Tuning a minibinder against a Loigolactobacillus DUF3284 protein

The target is a DUF3284 domain-containing protein from Loigolactobacillus, and the binder is a helical miniprotein of 86 residues.

Target sequence: MRVEQLLNVPAAFLYHQIIDVELFEIYAHTGQQLTVAQLEGFTYQKQLADDTQAQVTITKNIRNRSYHYQTVTDTNRYEVKYDMLPLEKHKSKIVYEEKIFARAWGQRLLDFISDTFLGGLKRHNFKKMFLQIEKSY

Starting binder: NAFEKEAYLQGFLILAYSIINKMIRERREKGELKNLTEEEIEKLRLETLAKAYILIEKILSKYDGISVEVVAFILKQYIDKLLKEQ

Here is the predicted structure of the unmutated complex.
């Protein structure tokens, strides 16, 4: 799934909203209070909503521009990518991308069918969330 | 699936944190976060959570499958962190 949304806020604003969540998430799971500079390459364990054990790795962190991470379980690898493109002083474009990769063949087929069916509704909901984040500026 | 729930929760937390950040920023700019007692911190934490939850609940009804109880717990911890850093 990929979502692109023009927002009337600086790219730095969007980046910092995302980073605040990620820093607290890491603190909640590890007890560690990382700096922004320590994020890229950091890996930690968490338990998903269905009690599945997962390893999270921050794969890219470019200040005010990009925040990417992956979540790996026994059966799947899940990628999330946030990219913030500055357009003007108070205008930017957020690009949200998520992908699911099966580690087993049967799981890949199920993930493909699910993603295709729900992708349009999910995109609409994410656009609404980004527009609401804009209102908090 | 669990990944879809995680993605919704993540996006929702970014939104919720942005609302809380604005509320705390506004109080800090007014000087309302200086020299607080533990009782005053607790009162502000509960007020901030209640106000944020009201706004967030209107948005949550659009995103099925997110636990209100889990969200409230996470937001309370975040508000507490912000108030104690000052």
């Amino acid at each position: 799934m990929r979502v692109e949304q023009l927002l009337n806020v600086p790219a730095a604003f969007l980046y910092h909203q995302i980073i605040d969540v990620e820093l607290f998430e890491i603190y909640a799971h590890t007890g560690q209070q990382l700096t922004v500079a320590q994020l890229e390459g950091f890996t930690y364990q968490k338990q998903l909503a269905d009690d599945t054990q997962a390893q999270v790795t921050i794969t890219k962190n470019i200040r005010n521009r990009s925040y990417h991470y992956q979540t790996v379980t026994d059966t799947n690898r899940y990628e999330v990518k946030y990219d913030m493109l500055p357009l003007e002083k108070h205008k930017s474009k957020i690009v949200y991308e998520e992908k699911i990769f099966a580690r087993a063949w049967g799981q890949r087929l199920l993930d493909f069918i699910s993603d295709t069916f729900l992708g349009g509704l999910k995109r609409h909901n994410f656009k609404k969330m980004f527009l609401q984040i804009e209102k908090s500026y | 699936n669990a990944f879809e729930k995680e993605a919704y929760l993540q996006g929702f937390l970014i939104l919720a944190y942005s609302i809380i950040n604005k509320m705390i920023r506004e109080r800090r700019e007014k000087g309302e976060l200086k020299n607080l007692t533990e009782e005053e911190i607790e009162k502000l934490r509960l007020e901030t959570l209640a106000k944020a939850y009201i706004l967030i609940e209107k948005i949550l009804s659009k995103y099925d499958g997110i636990s209100v109880e889990v969200v409230a717990f996470i937001l309370k911890q975040y508000i507490d962190k912000l108030l104690k850093e000052q």

The target's site mixes nonpolar and aromatic residues, including Val21, Leu48, Tyr78, Tyr82, Met129 and Ile133, with charged ones such as Glu22, Lys46 and Lys122. The binder lays its first helix along this surface. Nothing here is measured in a laboratory: structures and outcomes alike are computed.

Each variant is made from, and compared with, the best design so far, called the incumbent. Residues belong to the binder unless marked as the target's.

Would the Ala7Glu and Tyr8Asn variant bind less well than the starting design?

Prediction: Yes, far less well, with no reliable bound arrangement. In the starting helix, Ala7 rests against target Tyr78, and Tyr8 against target Lys122 and Phe126. Crowding a charge into the first spot or removing the ring from the second could be responsible.

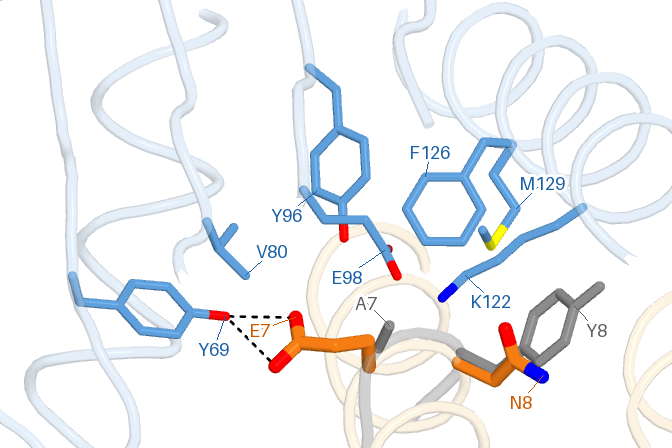
Ala7Glu and Tyr8Asn near target Glu98, Lys122 and Phe126, with old side chains gray, new ones orange and target residues blue. These views use one predicted model apiece and draw its polar contacts as dashes; the text goes by what most predictions agree on, which may be fewer bonds.

Do Ala2Val, Ala7Ser and Gln10His give the target a stronger partner?

Prediction: Yes, a stronger one, and all three are carried forward. Val2 keeps alanine's contacts with target Leu48 and Asp50. Ser7 trades packing against target Tyr78 for hydrogen bonds to target Glu98 and Lys122. His10 preserves glutamine's hydrogen bond to target Glu22, adds one to target Tyr82, and lies against target Tyr69 and Tyr82. The new hydroxyl and polar ring plausibly outweigh Phe3's lost backbone hydrogen bond to target Tyr78.

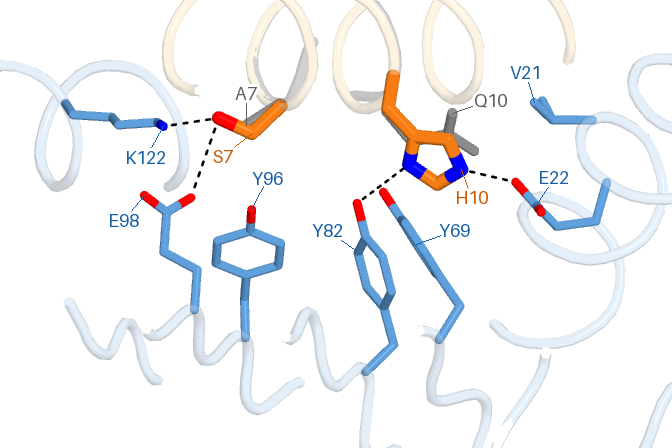
Gln10His and Ala7Ser with target Glu22, Tyr69, Tyr82, Glu98 and Lys122.

Does combining Phe3Ile, His10Asn and Leu15Met compromise binding?

Prediction: Yes, severely, leaving no credible complex. In the incumbent, Phe3 meets target Thr73, Asn76 and Tyr78, His10 meets target Tyr69 and Tyr82, and Leu15 meets target Gln132 and Ile133. Three patches along the helix change at once, so none can take the blame alone.

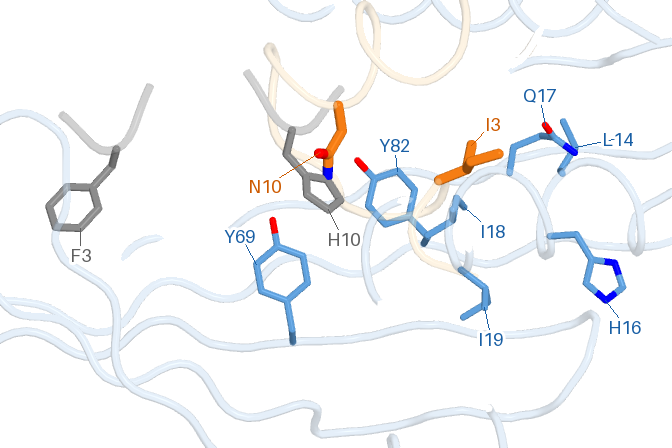
Phe3Ile and His10Asn overlaid on the incumbent's pose, with target Ile18, Tyr69 and Tyr82.

Would Phe3Tyr with Phe12Thr count as affinity maturation?

Prediction: No, affinity stays about flat, and the incumbent remains. Tyr3 keeps the ring's contacts, reaches target Leu48 and Ile100, and hydrogen-bonds to target Thr73. The smaller Thr12 largely gives up Phe12's contact with target Met129. A gain and a loss may be cancelling.

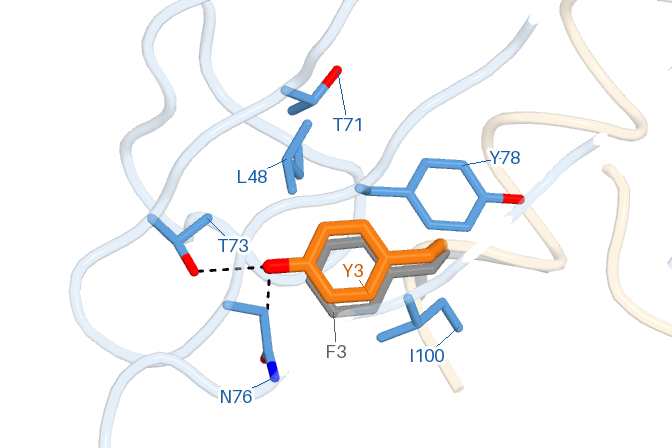
Phe3Tyr with target Leu48, Thr73, Tyr78 and Ile100.

Would a variant with His10Tyr, Ser18Ala and Tyr63Thr bind less well?

Prediction: Yes, much less well, and its placement becomes uncertain. Tyrosine may be too long for histidine's spot by target Tyr82. Alanine also lacks the hydroxyl that links Ser18 to target Ser136, while the loop loses a ring that lies against target Asn125.

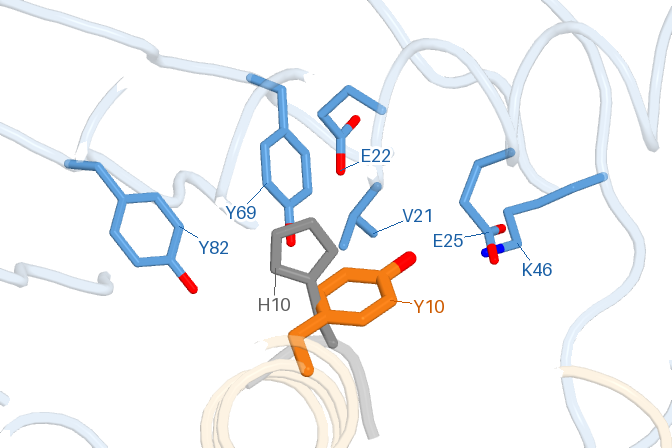
His10Tyr overlaid on the incumbent's pose, with target Glu22, Tyr69 and Tyr82.

Do Tyr8Gln and Arg25Tyr make a stronger partner for the target?

Prediction: No, a far weaker one that does not dock convincingly. Tyr8 lies against target Lys122 and Phe126 and hydrogen-bonds to target Asn125, while Arg25 bonds to the backbone of target Ser136. The substitutions may loosen both ends of the helix.

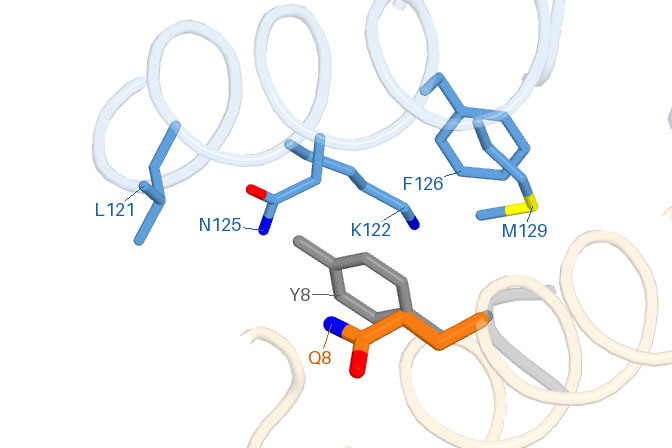
Tyr8Gln with target Lys122, Asn125, Phe126 and Met129.

Is binding compromised by Val2Ala, Glu4Asp and His10Gln?

Prediction: Yes, badly, with no dependable pose. The first two shorten side chains touching target Leu48 and Leu118, respectively, and the third removes the ring beside target Tyr82. Yet the starting design docks with Ala2 and Gln10, so Asp4 or the combination may matter.

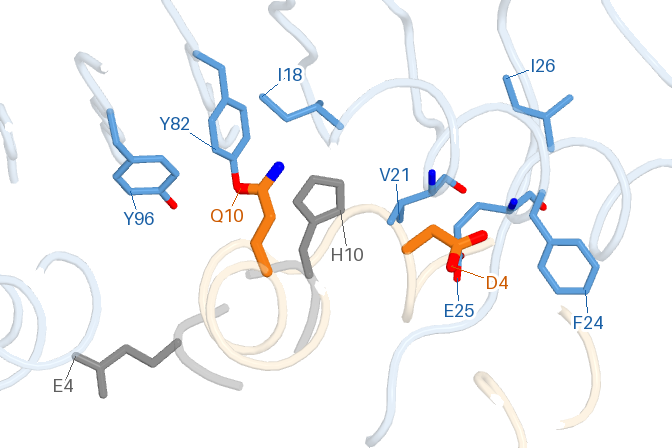
His10Gln and Glu4Asp overlaid on the incumbent's pose, with target Val21, Glu25 and Tyr82.

Would Val2Arg with Tyr78His mature affinity?

Prediction: No, it erodes affinity. Arg2 forms salt bridges with target Asp50 and Asp74 but abandons target Leu48. In the binder's third helix, position 78 and Lys81 both lose contact with target Phe24, although Ile74 gains it. Salt bridges compete with water and may not repay the lost nonpolar packing.

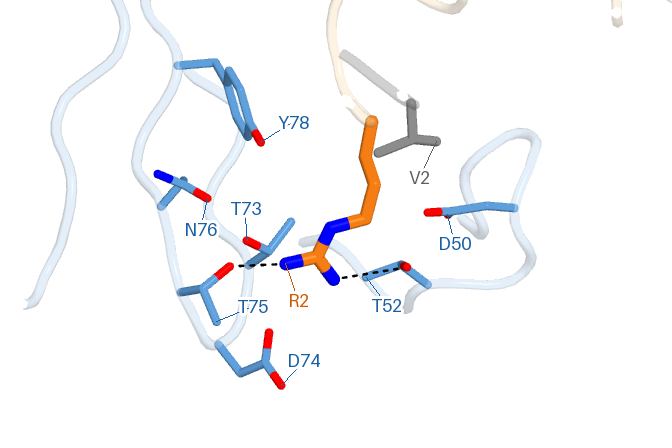
Val2Arg with target Asp50, Thr52, Asp74 and Thr75.

Would the Phe12Tyr and Leu46Gln variant bind less well than the incumbent?

Prediction: No, it would bind better, and both substitutions are kept. Tyr12 still covers target Met129, and position 46, in the second helix, has no lasting target contact before or after. Elsewhere, Phe3 reaches target Ile100 and Tyr17 replaces Asn21 in bonding to target Asp20, while some packing on target Val21 and Phe24 disappears. These mixed shifts do not clearly explain the gain.

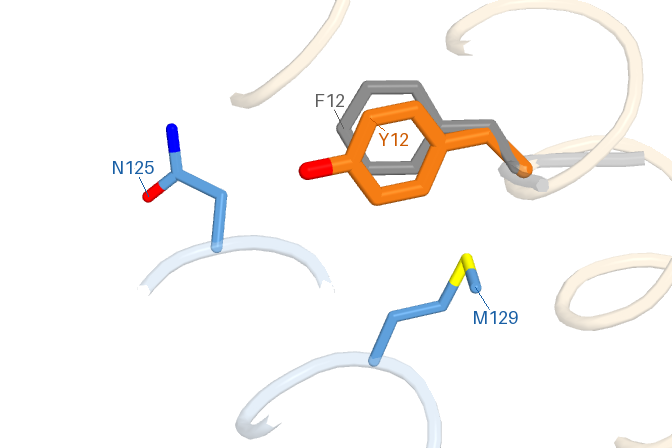
Phe12Tyr with target Asn125 and Met129.

Does the target get a stronger partner from Glu6Trp, His10Leu and Arg25Val?

Prediction: No, a much weaker one, without a trustworthy pose. The new hydrophobic side chains cannot reproduce Glu6's salt bridge to target Lys46, His10's hydrogen bond to target Tyr82 or Arg25's to target Ser136. Any of these losses could contribute.

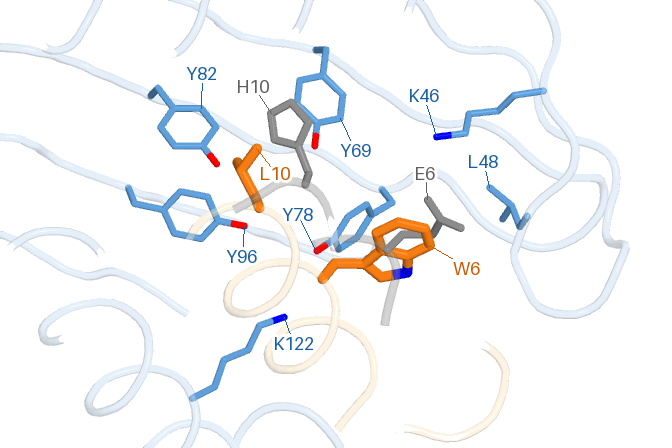
Glu6Trp and His10Leu overlaid on the incumbent's pose, with target Lys46, Leu48 and Tyr82.

Do Phe3Val and Arg25Met compromise binding?

Prediction: Yes, heavily. Phe3 spans target Thr71, Thr73, Asn76, Tyr78 and Ile100, whereas the short valine reaches only target Tyr78. Met25 loses the bond to target Ser136, as does Ser18. Both ends of the helix appear less well held.

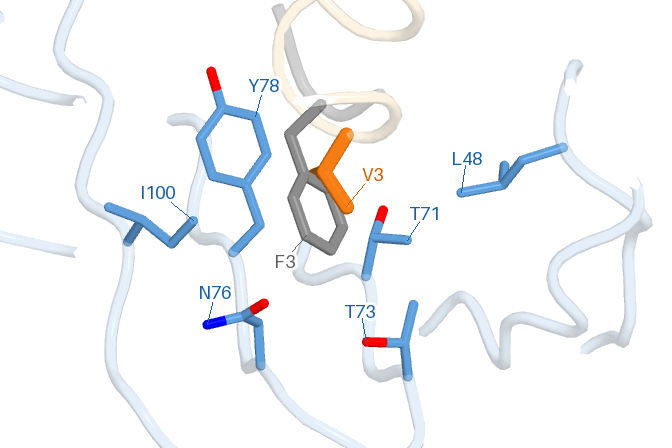
Phe3Val with target Thr71, Thr73, Asn76, Tyr78 and Ile100.

Is Tyr53Lys an affinity-maturing substitution?

Prediction: No, affinity is about level, and the substitution is dropped. Neither side chain at this second-helix position engages the target consistently, which probably explains the tolerance.

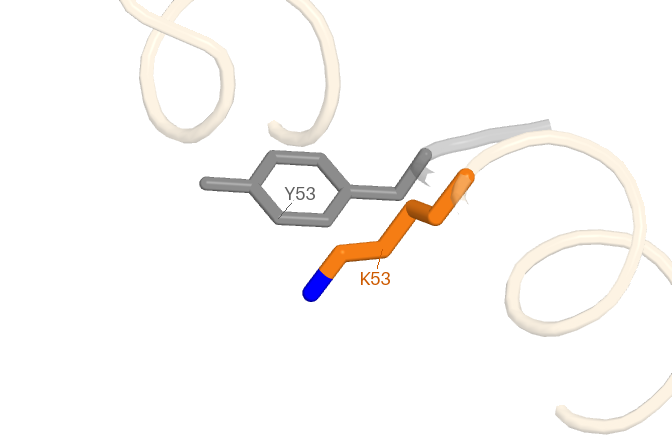
Tyr53Lys, with no target residue close enough to draw.

Would the Arg25Phe variant bind less well?

Prediction: Yes, less well. Arginine donates a hydrogen bond to the backbone of target Ser136, while phenylalanine's ring has no donor and finds no stable contact. Because this substitution stands alone, it suggests that arginine's long polar reach is useful, though bonds around target Asp20 also rearrange.

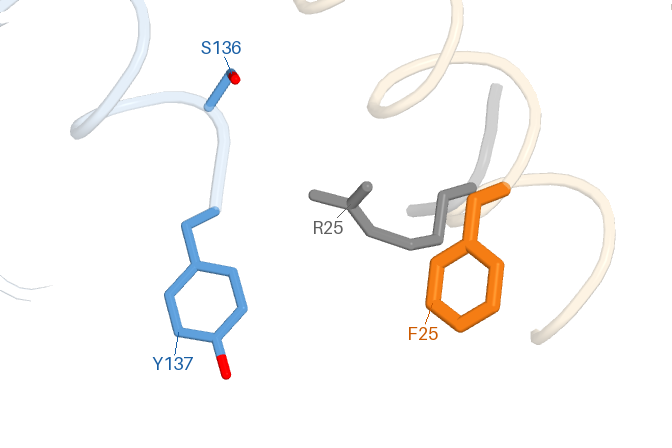
Arg25Phe with target Ser136 and Tyr137.

Do Phe3Leu, Tyr12Met and Ile14Met yield a stronger partner?

Prediction: No, a weaker one. Leu3 retains much of the ring's packing but loses target Thr73 and the backbone hydrogen bond to target Tyr78. Met12 only grazes target Met129, and Met14 exchanges target Gln17 for target Ile133. Flexible chains may fit less snugly than the rings, but the effects cannot be separated.

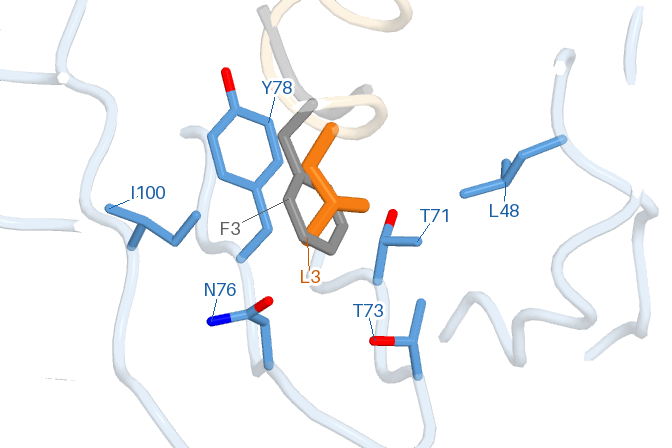
Phe3Leu with target Thr71, Thr73, Asn76, Tyr78 and Ile100.

Does Lys34Ala compromise binding?

Prediction: It doesn't; it greatly strengthens binding, and this variant becomes the incumbent. Neither residue at this loop position holds on to the target. Elsewhere, Lys5 gains packing with target Ala49 and Tyr8 with target Asn125 and Met129, while Ser7 leaves target Tyr78 and Glu6 loses its bond to target Ala49. The loop may influence how the helix sits, but the contacts do not account for so large a gain.

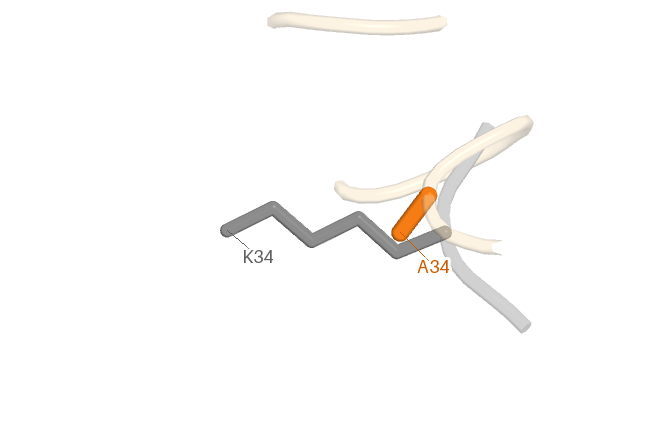
Lys34Ala, with no target residue close enough to draw.

Would Phe3Asn with Tyr53Ala mature affinity?

Prediction: No, affinity stays roughly flat, and neither is kept. Asn3 gives up most of the ring's packing but still touches target Tyr78 and hydrogen-bonds to target Asn76. That bond, and one regained between Ser7 and target Tyr78, may compensate. Ala53 loses only glancing contacts with target Phe24 and His29.

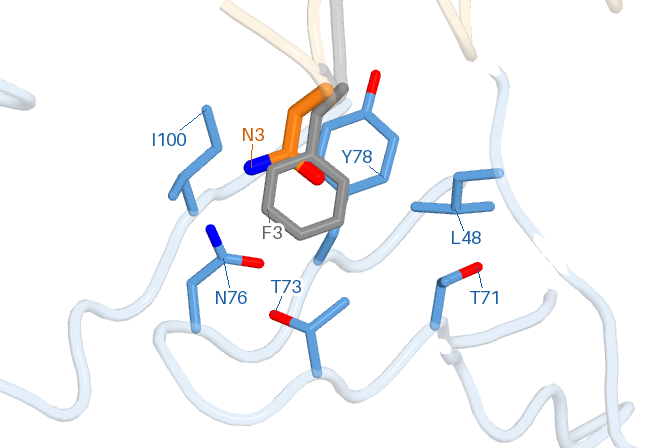
Phe3Asn with target Thr73, Asn76 and Tyr78.

Would the Val2Ala and Glu6Asp variant bind less well?

Prediction: No, about as well, so the incumbent stays. Ala2 lets go of target Ala49 and Asp50 but still touches target Leu48, and Asp6 preserves the salt bridge to target Lys46. The shorter side chains seem to do the essential work. Meanwhile, His10 switches its hydrogen bond from target Tyr82 to target Glu25.

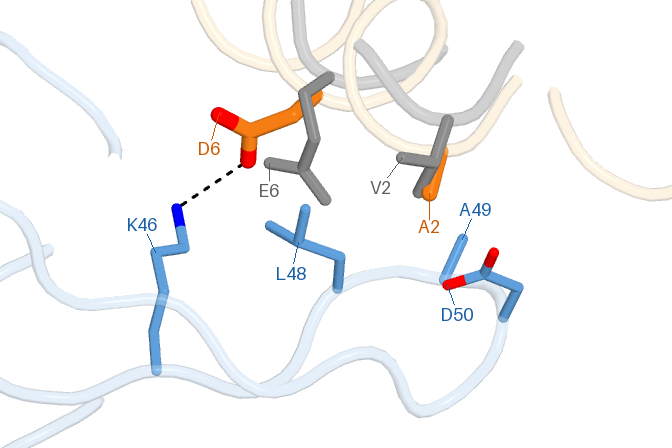
Val2Ala and Glu6Asp with target Lys46, Leu48, Ala49 and Asp50.

Do His10Tyr and Gln46Phe give the target a stronger partner?

Prediction: No, a far weaker one that cannot be placed reliably. His10 packs against and hydrogen-bonds to target Tyr82, whereas Gln46 merely brushes target Phe24. The larger ring at position 10 is the likelier cause, although it is not tested alone.

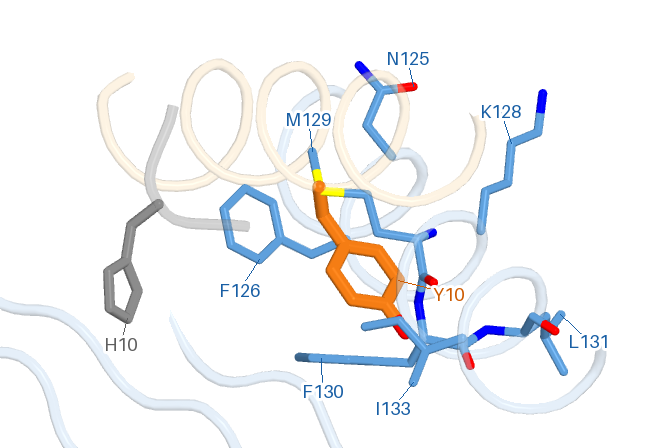
His10Tyr overlaid on the incumbent's pose, with target Phe126, Met129 and Ile133.

Is binding compromised by Ser61Lys?

Prediction: No, binding is essentially unchanged, and the incumbent stands. Neither residue at this second-helix position makes a persistent target contact. Glu6 regains its bond to the backbone of target Ala49 without evident benefit.

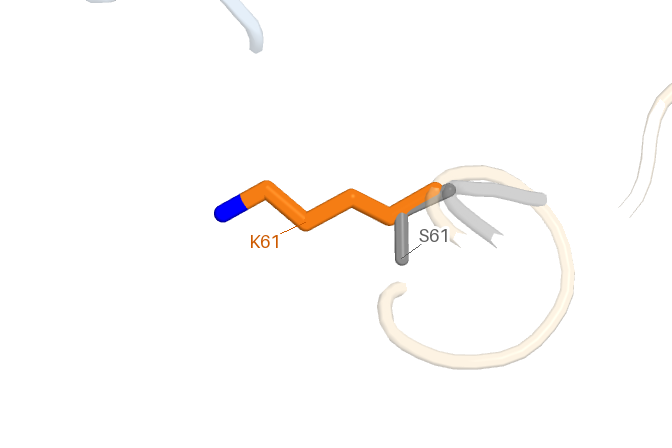
Ser61Lys, with no target residue close enough to draw.

The best design overall carries Ala2Val, Ala7Ser, Gln10His, Phe12Tyr, Lys34Ala and Leu46Gln, and is predicted to bind far better than the start.

Final binder: NVFEKESYLHGYLILAYSIINKMIRERREKGELANLTEEEIEKLRQETLAKAYILIEKILSKYDGISVEVVAFILKQYIDKLLKEQ

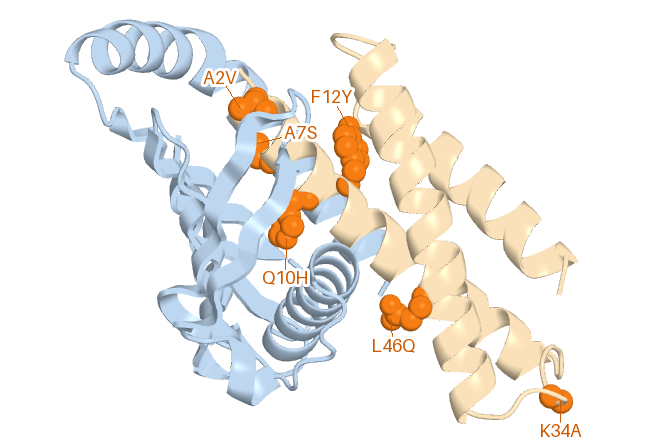
The final complex, with the target pale blue, the binder pale orange and side chains that differ from the start as orange spheres.

The predictions favor an interface carried by the first helix, with nonpolar Leu13, Ile14 and Leu15 covering the surface around target Val21 and Ile133. The other helices add support, with Leu49 and Ala50 against target Phe24 and Glu69 paired with target Lys128.

Along the first helix, they favor a small nonpolar residue at position 2 for target Leu48, an acid at 6 for target Lys46, serine at 7 for target Lys122, and aromatic rings at 8 and 12 near target Phe126 and Met129. At 10 they favor histidine, a compact ring that can hydrogen-bond to target Tyr82. Position 3 accepts an aromatic ring or a hydrogen-bonding asparagine. All these preferences are inferred from combined substitutions. Single substitutions support arginine over phenylalanine at 25, although its bond to target Ser136 is not among the final model's contacts, and alanine over lysine at 34, apparently an indirect effect.

The predictions argue against replacing His10, Tyr8 or Arg25, or putting a branched aliphatic side chain at position 3, since every variant that does so is expected to bind less well. Lysine at 53 or 61, away from the main contacts, makes little predicted difference.